An arginine on one of the target's helices dominates this site, its long stem offering a greasy surface and its tip a positive charge. The target is a methylphosphotriester-DNA--protein-cysteine methyltransferase family protein from Brevundimonas, possibly a single domain of it, and its partner is a 68-residue minibinder. Every structure and change in binding described here comes from computation, not experiment.

Target sequence: MSGRSATSAASDGRDGRAFRPRSARPFSPFLMHPSSDDPHRRDRRLAQLYRRDPRAEGRFWCSVVTTGVYCRPTCPSRHARPENIRLHDTLSEARATGFRPCGRCLPEEPSLLDRQRALIETACRLIDRNGPMSHAALAEATGLSASQFYKLFRRFTDTTPTGWAKRREGEPGWPPTPQ

Starting binder: DLKEKFKKEIKELFEKYPNDSVEELKDKFIDLFIKRAKELKLNKEYTQEFIGNFLKELKKYKEKKKNQ

Modelled complex:
């Protein structure tokens, strides 16, 4: 089930393309997304989809022709056969199929990764707004444990809260007045 | 109950400022976040839901702006 798809060498796939409602005629020859320059992209994405790889979250979506739904790549539902799966670069493209959003994976809702990124952005804006803040104050404000906050902050910003605040040193009006 | 109040406040934020840029809305969200800090601390899930609701409404807002 969670097999690797490395064997599909020649897959030119019907990935990511917009809905084609009439005739079901394959859209022709040149439907080259800029991203379709990589001939192995569909196979790699299918492998991620069958593994439910969390790294795929937010990077692509899928739709299933036989059931008429679009999904996150990490959807827990039973996987369709590859020929019934379309891959999409954006949620807008998945939506454009006219299919309905999957009720199990809820592709229209923010993902855990999206929420974590936004929590860290909120922390960054708090620093920008209030001036330097302690690690403990930021963890409290975001509702994260101190270790979780530090890990996520470094993951999304490649620096520390102190380093984030330091990028503002020397700017007019920095640090801001508390009130 | 409290969750529904937060969800409503976030929707009202976007209704009140229909012409703001995304960055201006994020700044106003930070104002609201600070205003609700005490309530948000009552349950660890509140902050994540509050941000999730903002992200959902922000997505709708961005889509609406593209259609104008």
């Amino acid at each position: 089930m969670s097999g690797r798809s490395a064997t599909s060498a020649a897959s030119d796939g019907r990935d990511g393309r917009a809905f084609r409602p009439r005739s079901a005629r394959p859209f022709s020859p040149f439907l080259m997304h800029p991203s379709s320059d990589d001939p192995h992209r569909r196979d790699r994405r299918l492998a991620q989809l069958y593994r439910r790889d969390p790294r795929a979250e937010g990077r692509f979506w899928c739709s299933v022709v036989t059931t008429g739904v679009y999904c996150r790549p990490t959807c827990p539902s039973r996987h369709a056969r590859p020929e019934n799966i379309r891959l999409h670069d954006t949620l807008s493209e998945a939506r454009a199929t006219g299919f309905r959003p999957c009720g199990r994976c809820l592709p229209e809702e923010p993902s855990l990764l999206d929420r974590q990124r936004a929590l860290i952005e909120t922390a960054c804006r708090l620093i920008d707004r209030n001036g330097p803040m302690s690690h403990a104050a930021l963890a409290e404000a975001t509702g994260l444990s101190a270790s979780q906050f530090y890990k996520l902050f470094r993951r999304f910003t490649d620096t520390t809260p102190t380093g984030w605040a330091k990028r503002r040193e020397g700017e007019p009006g920095w640090p801001p007045t508390p009130q | 109950d409290l969750k529904e109040k937060f969800k409503k406040e976030i929707k009202e934020l976007f209704e009140k400022y229909p012409n703001d840029s995304v960055e201006e809305l994020k700044d106003k969200f930070i104002d609201l976040f600070i205003k609700r800090a005490k309530e948000l601390k009552l349950n660890k899930e509140y902050t994540q839901e509050f941000i999730g609701n903002f992200l959902k409404e922000l997505k709708k807002y961005k889509e609406k702006k593209k259609n104008q």

That arginine is Arg125. The binder's second helix meets it with salt bridges from Glu23 and Asp27, while Ile30, Phe33 and Ile34 cover the target's Thr122, Leu126 and Ala141. The third helix lies across Ala118 and Leu119 and extends toward the loop carrying Glu109 and Pro110. Below, residues numbered above 68 belong to the target, and the rest to the binder unless stated otherwise.

## Trial 1: Leu55Val

Introducing Leu55Val into the starting design is predicted to loosen its grip on the target sharply. Leu55, on the third helix, rests against Pro110, Asp114, Arg115 and Ala118, whereas the variant cannot be placed reliably. Valine branches right beside the backbone, which may suit this helical position poorly. The starting design remains the running best.

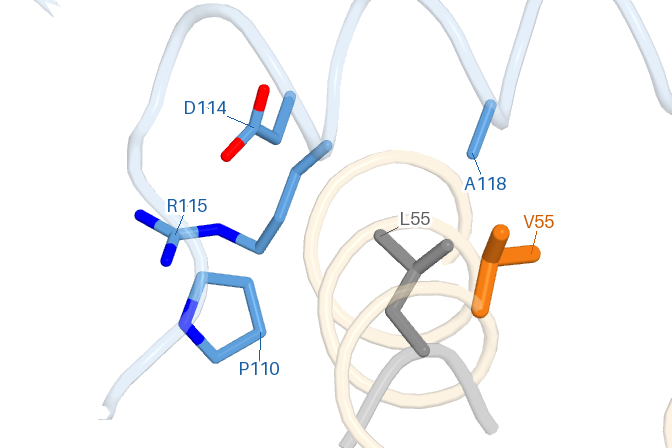
Leu55Val is overlaid on the earlier pose near Pro110, Asp114, Arg115 and Ala118, with the old side chain gray, the new one orange and target residues blue. Only one of the repeated predictions is pictured each time, with dashes for its possible hydrogen bonds; the text follows the consensus of the predictions, so the two can differ.

## Trial 2: Lys59Arg

Next to the running best, the Lys59Arg variant is predicted to bind far worse. Lys59, a turn further along, forms a salt bridge with Glu108 but also lies near the positive Arg95. Arginine keeps the charge, yet no dependable pose emerges. Its broader tip may be harder to accommodate beside Arg95.

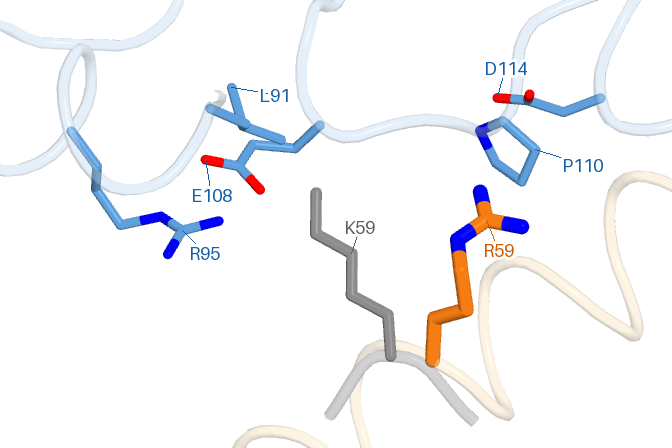
Lys59Arg is overlaid on the earlier pose near Arg95, Glu108 and Pro110.

## Trial 3: Gly52Pro

For the binder carrying Gly52Pro, the modelled association is strongly disfavored. Gly52 only grazes Pro110 and Arg115, so there is little contact to lose, but the variant's placement becomes uncertain. Proline cannot donate the backbone hydrogen bond that a helix needs, and it probably distorts the third helix.

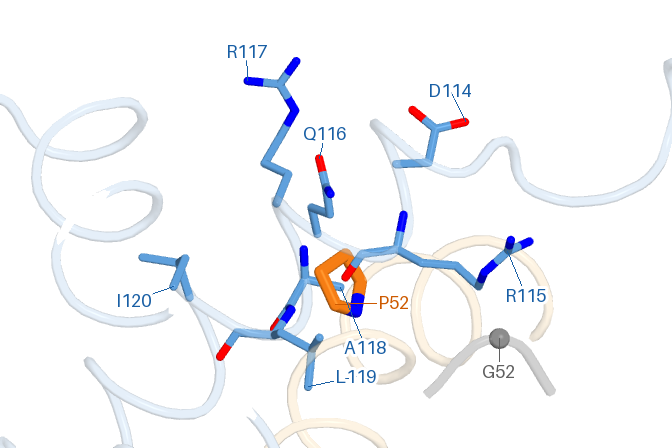
Gly52Pro is overlaid on the earlier pose beside the target stretch from Asp114 to Ile120.

## Trial 4: Ala37Arg

The binder is changed by Ala37Arg, and predicted binding is enhanced. Ala37, on the second helix, makes no lasting contact, and arginine merely brushes Ala141. The gains appear elsewhere: Asp27 forms a backbone hydrogen bond with Arg129, Phe33 settles against Leu126, and Gln48 hydrogen-bonds to the backbone of Gly143. Lys59 also ceases to crowd Arg95. The benefit seems indirect, perhaps a small adjustment in how the helices sit. This variant becomes the running best.

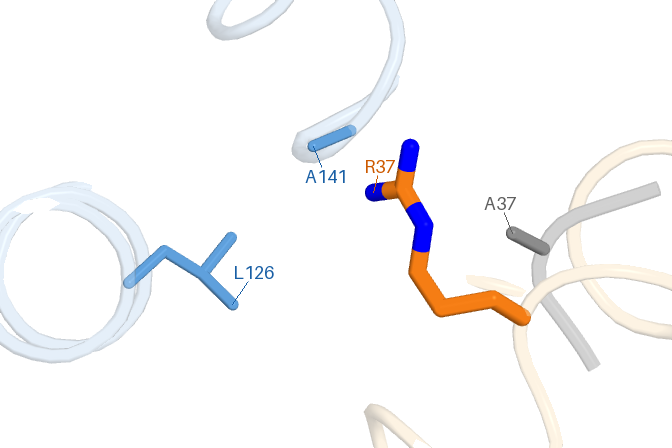
Ala37Arg is shown with the target's Leu126 and Ala141.

## Trial 5: Arg37Ile

With Arg37Ile, the prediction is a large loss of affinity. Isoleucine skims Ala141 just as arginine does, but Phe33 no longer rests on Leu126. The contacts of position 37 itself do not explain so steep a fall. Arg37 stays.

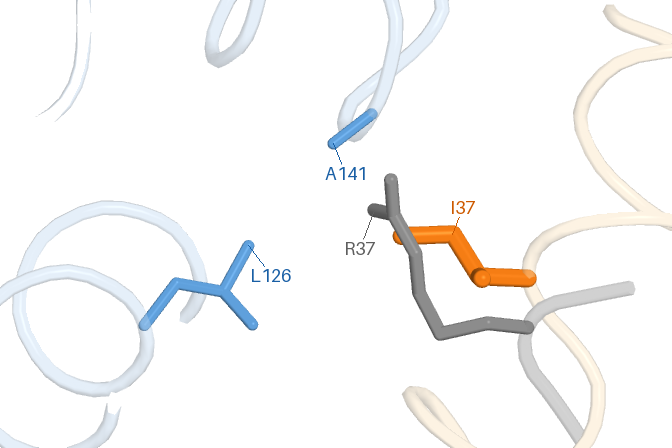
Arg37Ile is shown with the target's Leu126 and Ala141.

## Trial 6: Ile34Ser, Lys44Leu and Gln48Thr

Together, Ile34Ser, Lys44Leu and Gln48Thr give much poorer computed binding. In the running best, Ile34 covers Leu126, Lys44 lightly touches Gly143, and Gln48 lies against Leu119 while bonding to the Gly143 backbone. The variant finds no trustworthy pose. Serine offers little to a leucine, and threonine lacks glutamine's reach, but the blame cannot be divided among the substitutions.

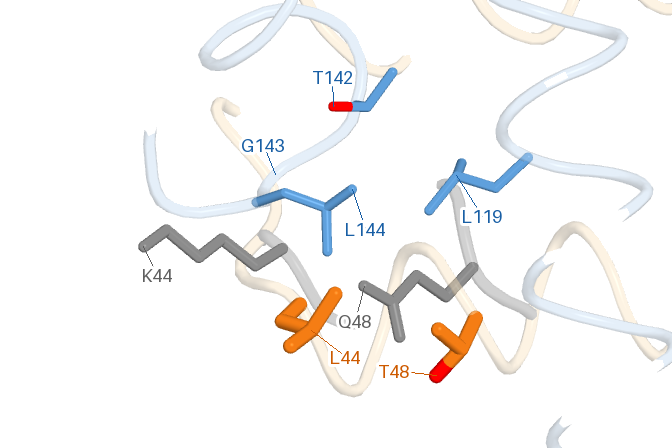
Gln48Thr and Lys44Leu are shown near Leu119, Thr142, Gly143 and Leu144.

## Trial 7: Lys26Gly

Grafting Lys26Gly onto the running best greatly weakens its predicted hold. Lys26, on the second helix, lies along Glu121 and Arg125 and forms a salt bridge with the former, despite sharing the latter's charge. Glycine keeps none of this. Also lost are the Glu23 bridge to Arg125, the Gln48 bond to Gly143 and the Ile51 contact with Thr122. Such widespread damage suggests that lysine anchors the binder, though glycine may also destabilize the helix.

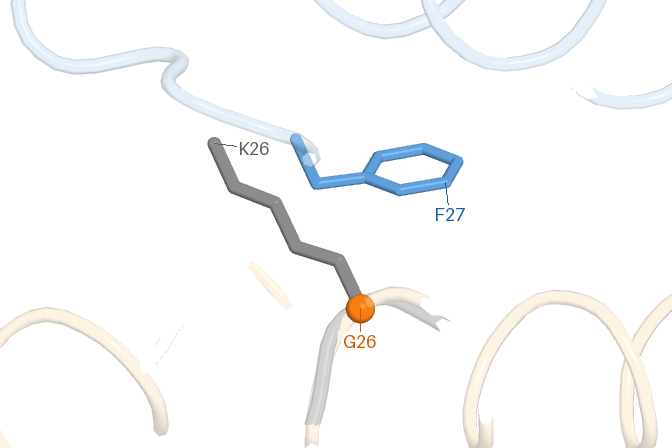
Lys26Gly is shown with the old binder overlaid on the new pose, alongside the target's Phe27.

## Trial 8: Arg37Tyr

Compared with the running best, the Arg37Tyr variant is expected to bind far worse. Tyrosine presses against Ala141, which arginine only brushes. However, Ile30 leaves Arg129, Ile51 leaves Thr122, and Gln48 loses its bond to Gly143. The ring apparently gains local contact at the expense of the wider fit.

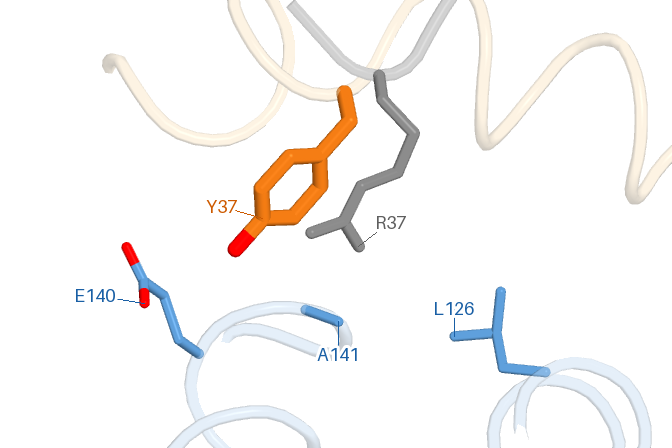
Arg37Tyr is shown with Leu126, Glu140 and Ala141.

## Trial 9: Arg37Asn

With Arg37Asn, the computed association is heavily disfavored relative to the running best. Asparagine loses even the slight touch on Ala141. The Asp27 bond to Arg129, the Phe33 contact with Leu126 and the Lys41 salt bridge to Glu140 also disappear. Since branched, aromatic and short polar replacements all fall short, arginine's length, flexibility or charge may be what counts.

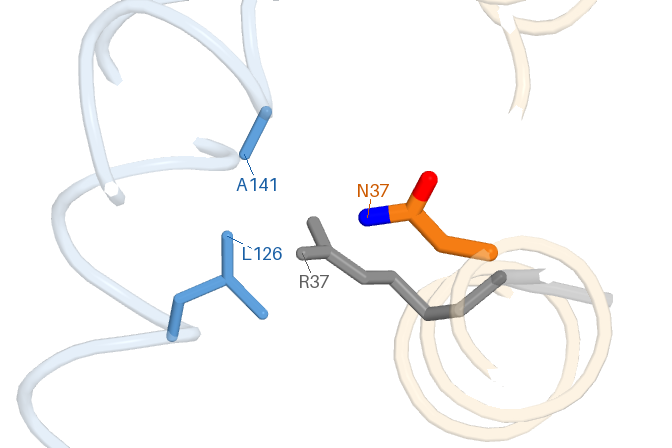
Arg37Asn is shown with the target's Leu126 and Ala141.

## Trial 10: Lys56Ile

The substitution Lys56Ile has essentially no net effect on predicted binding. Lys56, on the third helix, lies against Glu109 and forms a salt bridge with it. Isoleucine rests on the Pro110 ring instead, and Lys59 gains a hydrogen bond to the Glu108 backbone. The new contacts seem to offset the lost bridge, and the running best keeps Lys56.

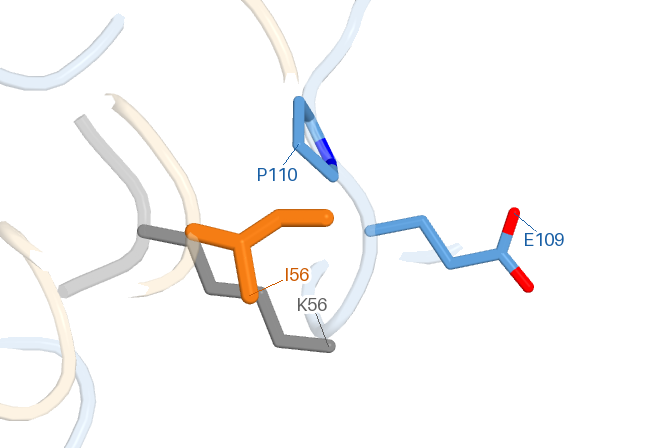
Lys56Ile is shown beside Glu109 and Pro110.

## Trial 11: Ile30Met

For Ile30Met, predicted affinity is about unchanged. Methionine preserves isoleucine's contacts with Thr122, Arg125 and Arg129 and adds Leu126. Phe33 moves from Leu126 to Leu119, and Gln48 and Ile51 engage Arg115, but the Asp27 bond to Arg129 and the Thr47 contact with Thr142 are lost. Either nonpolar side chain appears to suit the arginine stems here. Ile30 is retained.

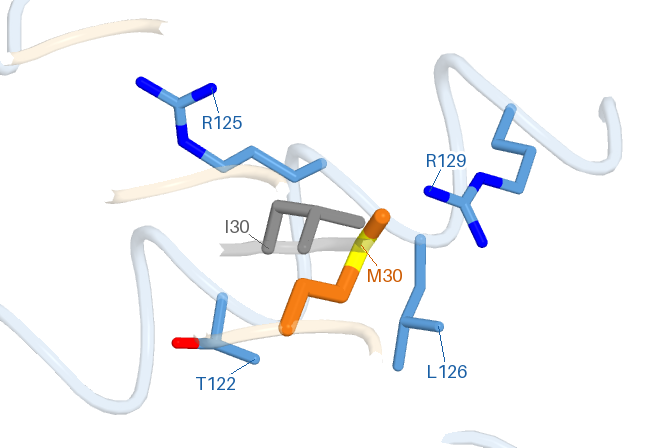
Ile30Met is shown among Thr122, Arg125, Leu126 and Arg129.

## Trial 12: Thr47Trp

Thr47Trp leads to far poorer modelled binding. Thr47, early in the third helix, sits against Thr142, whereas tryptophan lands on Ala141 and the binder shifts. Gln48 loses its hold on Leu119 and Gly143, and Asp27 its bond to Arg129. The indole ring is probably too bulky for this spot.

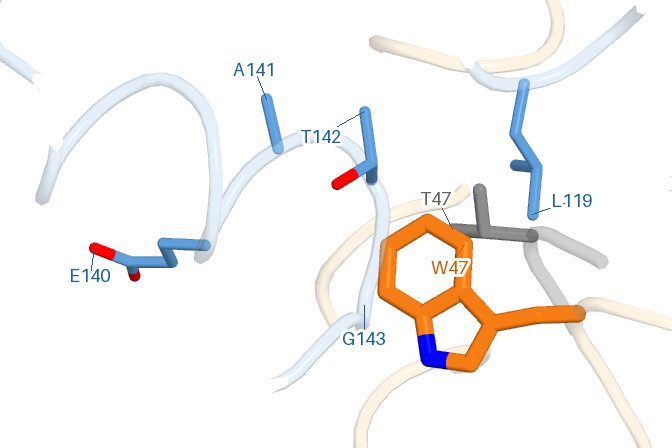
Thr47Trp is shown near Leu119 and the target stretch from Glu140 to Gly143.

## Trial 13: Lys59Met

Adding Lys59Met to the running best is predicted to improve its grip. By now Lys59 only grazes Leu91, while methionine lies against Pro110. A flexible, uncharged side chain suits the proline ring and brings no positive charge toward Arg95, which is consistent with arginine's poor showing here. This variant, carrying Arg37 and Met59, becomes the running best.

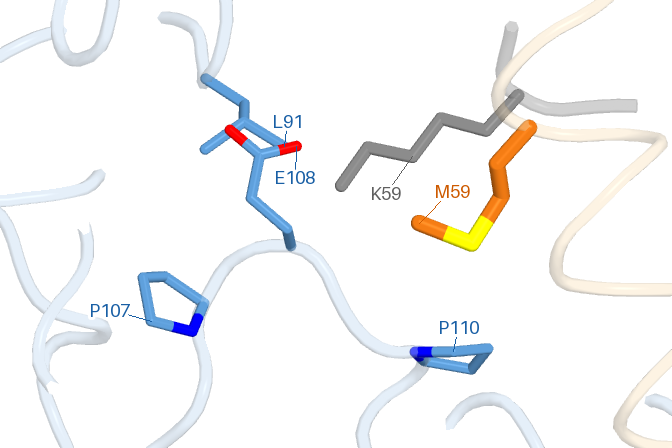
Lys59Met is shown with Leu91, Pro107, Glu108 and Pro110.

## Trial 14: Gln48Leu, Ile51Ala and Leu55Glu

Next to the running best, the variant with Gln48Leu, Ile51Ala and Leu55Glu is predicted to bind worse. Leu48 keeps Leu119 and reaches Arg115 and Gln116, but cannot hydrogen-bond to Gly143. Ala51 retains Ala118 and Leu119 but loses Thr122. Glu55 gives up leucine's contacts with Pro110, Asp114 and Arg115 and approaches the like-charged Glu121.

The binder shifts, bringing Phe29 onto Thr122 and Thr47 onto Leu119, while separating Lys44 from Gly143, Met59 from Pro110 and Glu63 from Arg95. Any of the substitutions could contribute, and none is kept.

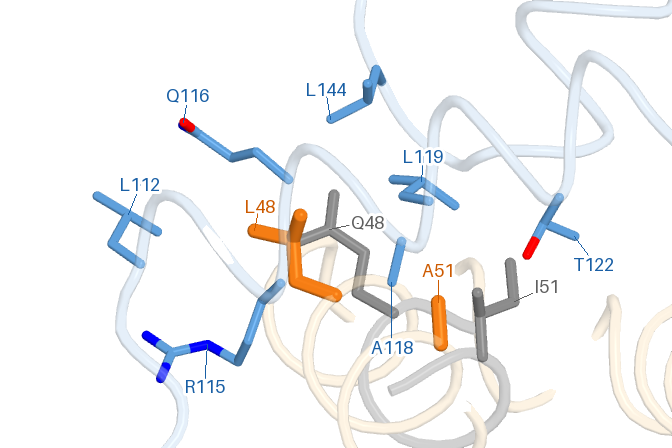
Gln48Leu and Ile51Ala are shown near Arg115, Gln116, Ala118, Leu119 and Thr122.

## Trial 15: Thr47Ile, Gly52Ile and Leu55Ala

For the binder carrying Thr47Ile, Gly52Ile and Leu55Ala, the predicted association is favored over the running best. Ile47 keeps the contact with Thr142, using a branched shape similar to threonine's. Ile52 lies against Arg115, which glycine hardly reaches. Ala55 surrenders leucine's contacts and just touches Ala118. Ile52 may be taking over part of leucine's role, with alanine leaving room and supporting the helix, but the credit belongs to the set. All three are kept.

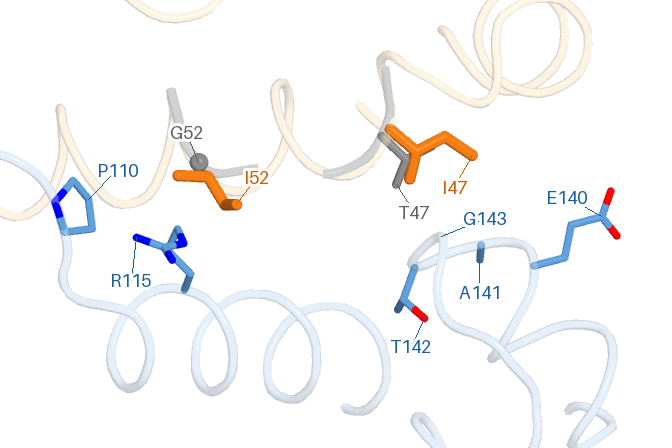
Thr47Ile and Gly52Ile are shown near Pro110, Arg115 and Thr142.

## What the target wants

The best design overall combines Ala37Arg, Thr47Ile, Gly52Ile, Leu55Ala and Lys59Met. It is predicted to bind far better than the starting design, with a confidently modelled interface.

Final binder: DLKEKFKKEIKELFEKYPNDSVEELKDKFIDLFIKRRKELKLNKEYIQEFIINFAKELMKYKEKKKNQ

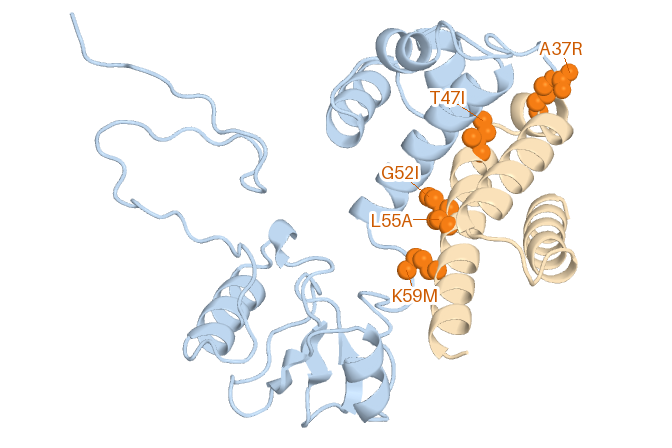
The final complex is shown with the target pale blue, the binder pale orange and the side chains that differ from the start as orange spheres.

On the second helix, the predictions favor charges around a nonpolar center. Glu23 and Asp27 pair with Arg125, Asp31 with Arg129, and Lys26 with Glu121. Isoleucine or methionine at position 30 covers Thr122 and the arginine stems, while Phe33 and Ile34 cover Leu126. Arginine is preferred at position 37, although it scarcely meets the target.

On the third helix, they favor moderately sized nonpolar side chains: Ile47 against Thr142, Ile51 across Ala118, Leu119 and Thr122, Ile52 against Arg115, and Met59 against Pro110. Alanine serves at position 55 in the company of Ile47 and Ile52. Gln48 supplies hydrogen bonds to the backbone of Thr142 and Gly143. Salt bridges join Lys44 to Glu140, Glu63 to Arg95 and Lys56 to Glu109, though isoleucine does about as well at position 56.

The predictions argue against glycine at 26, isoleucine, tyrosine or asparagine at 37, tryptophan at 47, proline at 52, valine at 55 and arginine at 59. They also caution against the combinations that remove Gln48 along with the bulk of Ile34 or Ile51.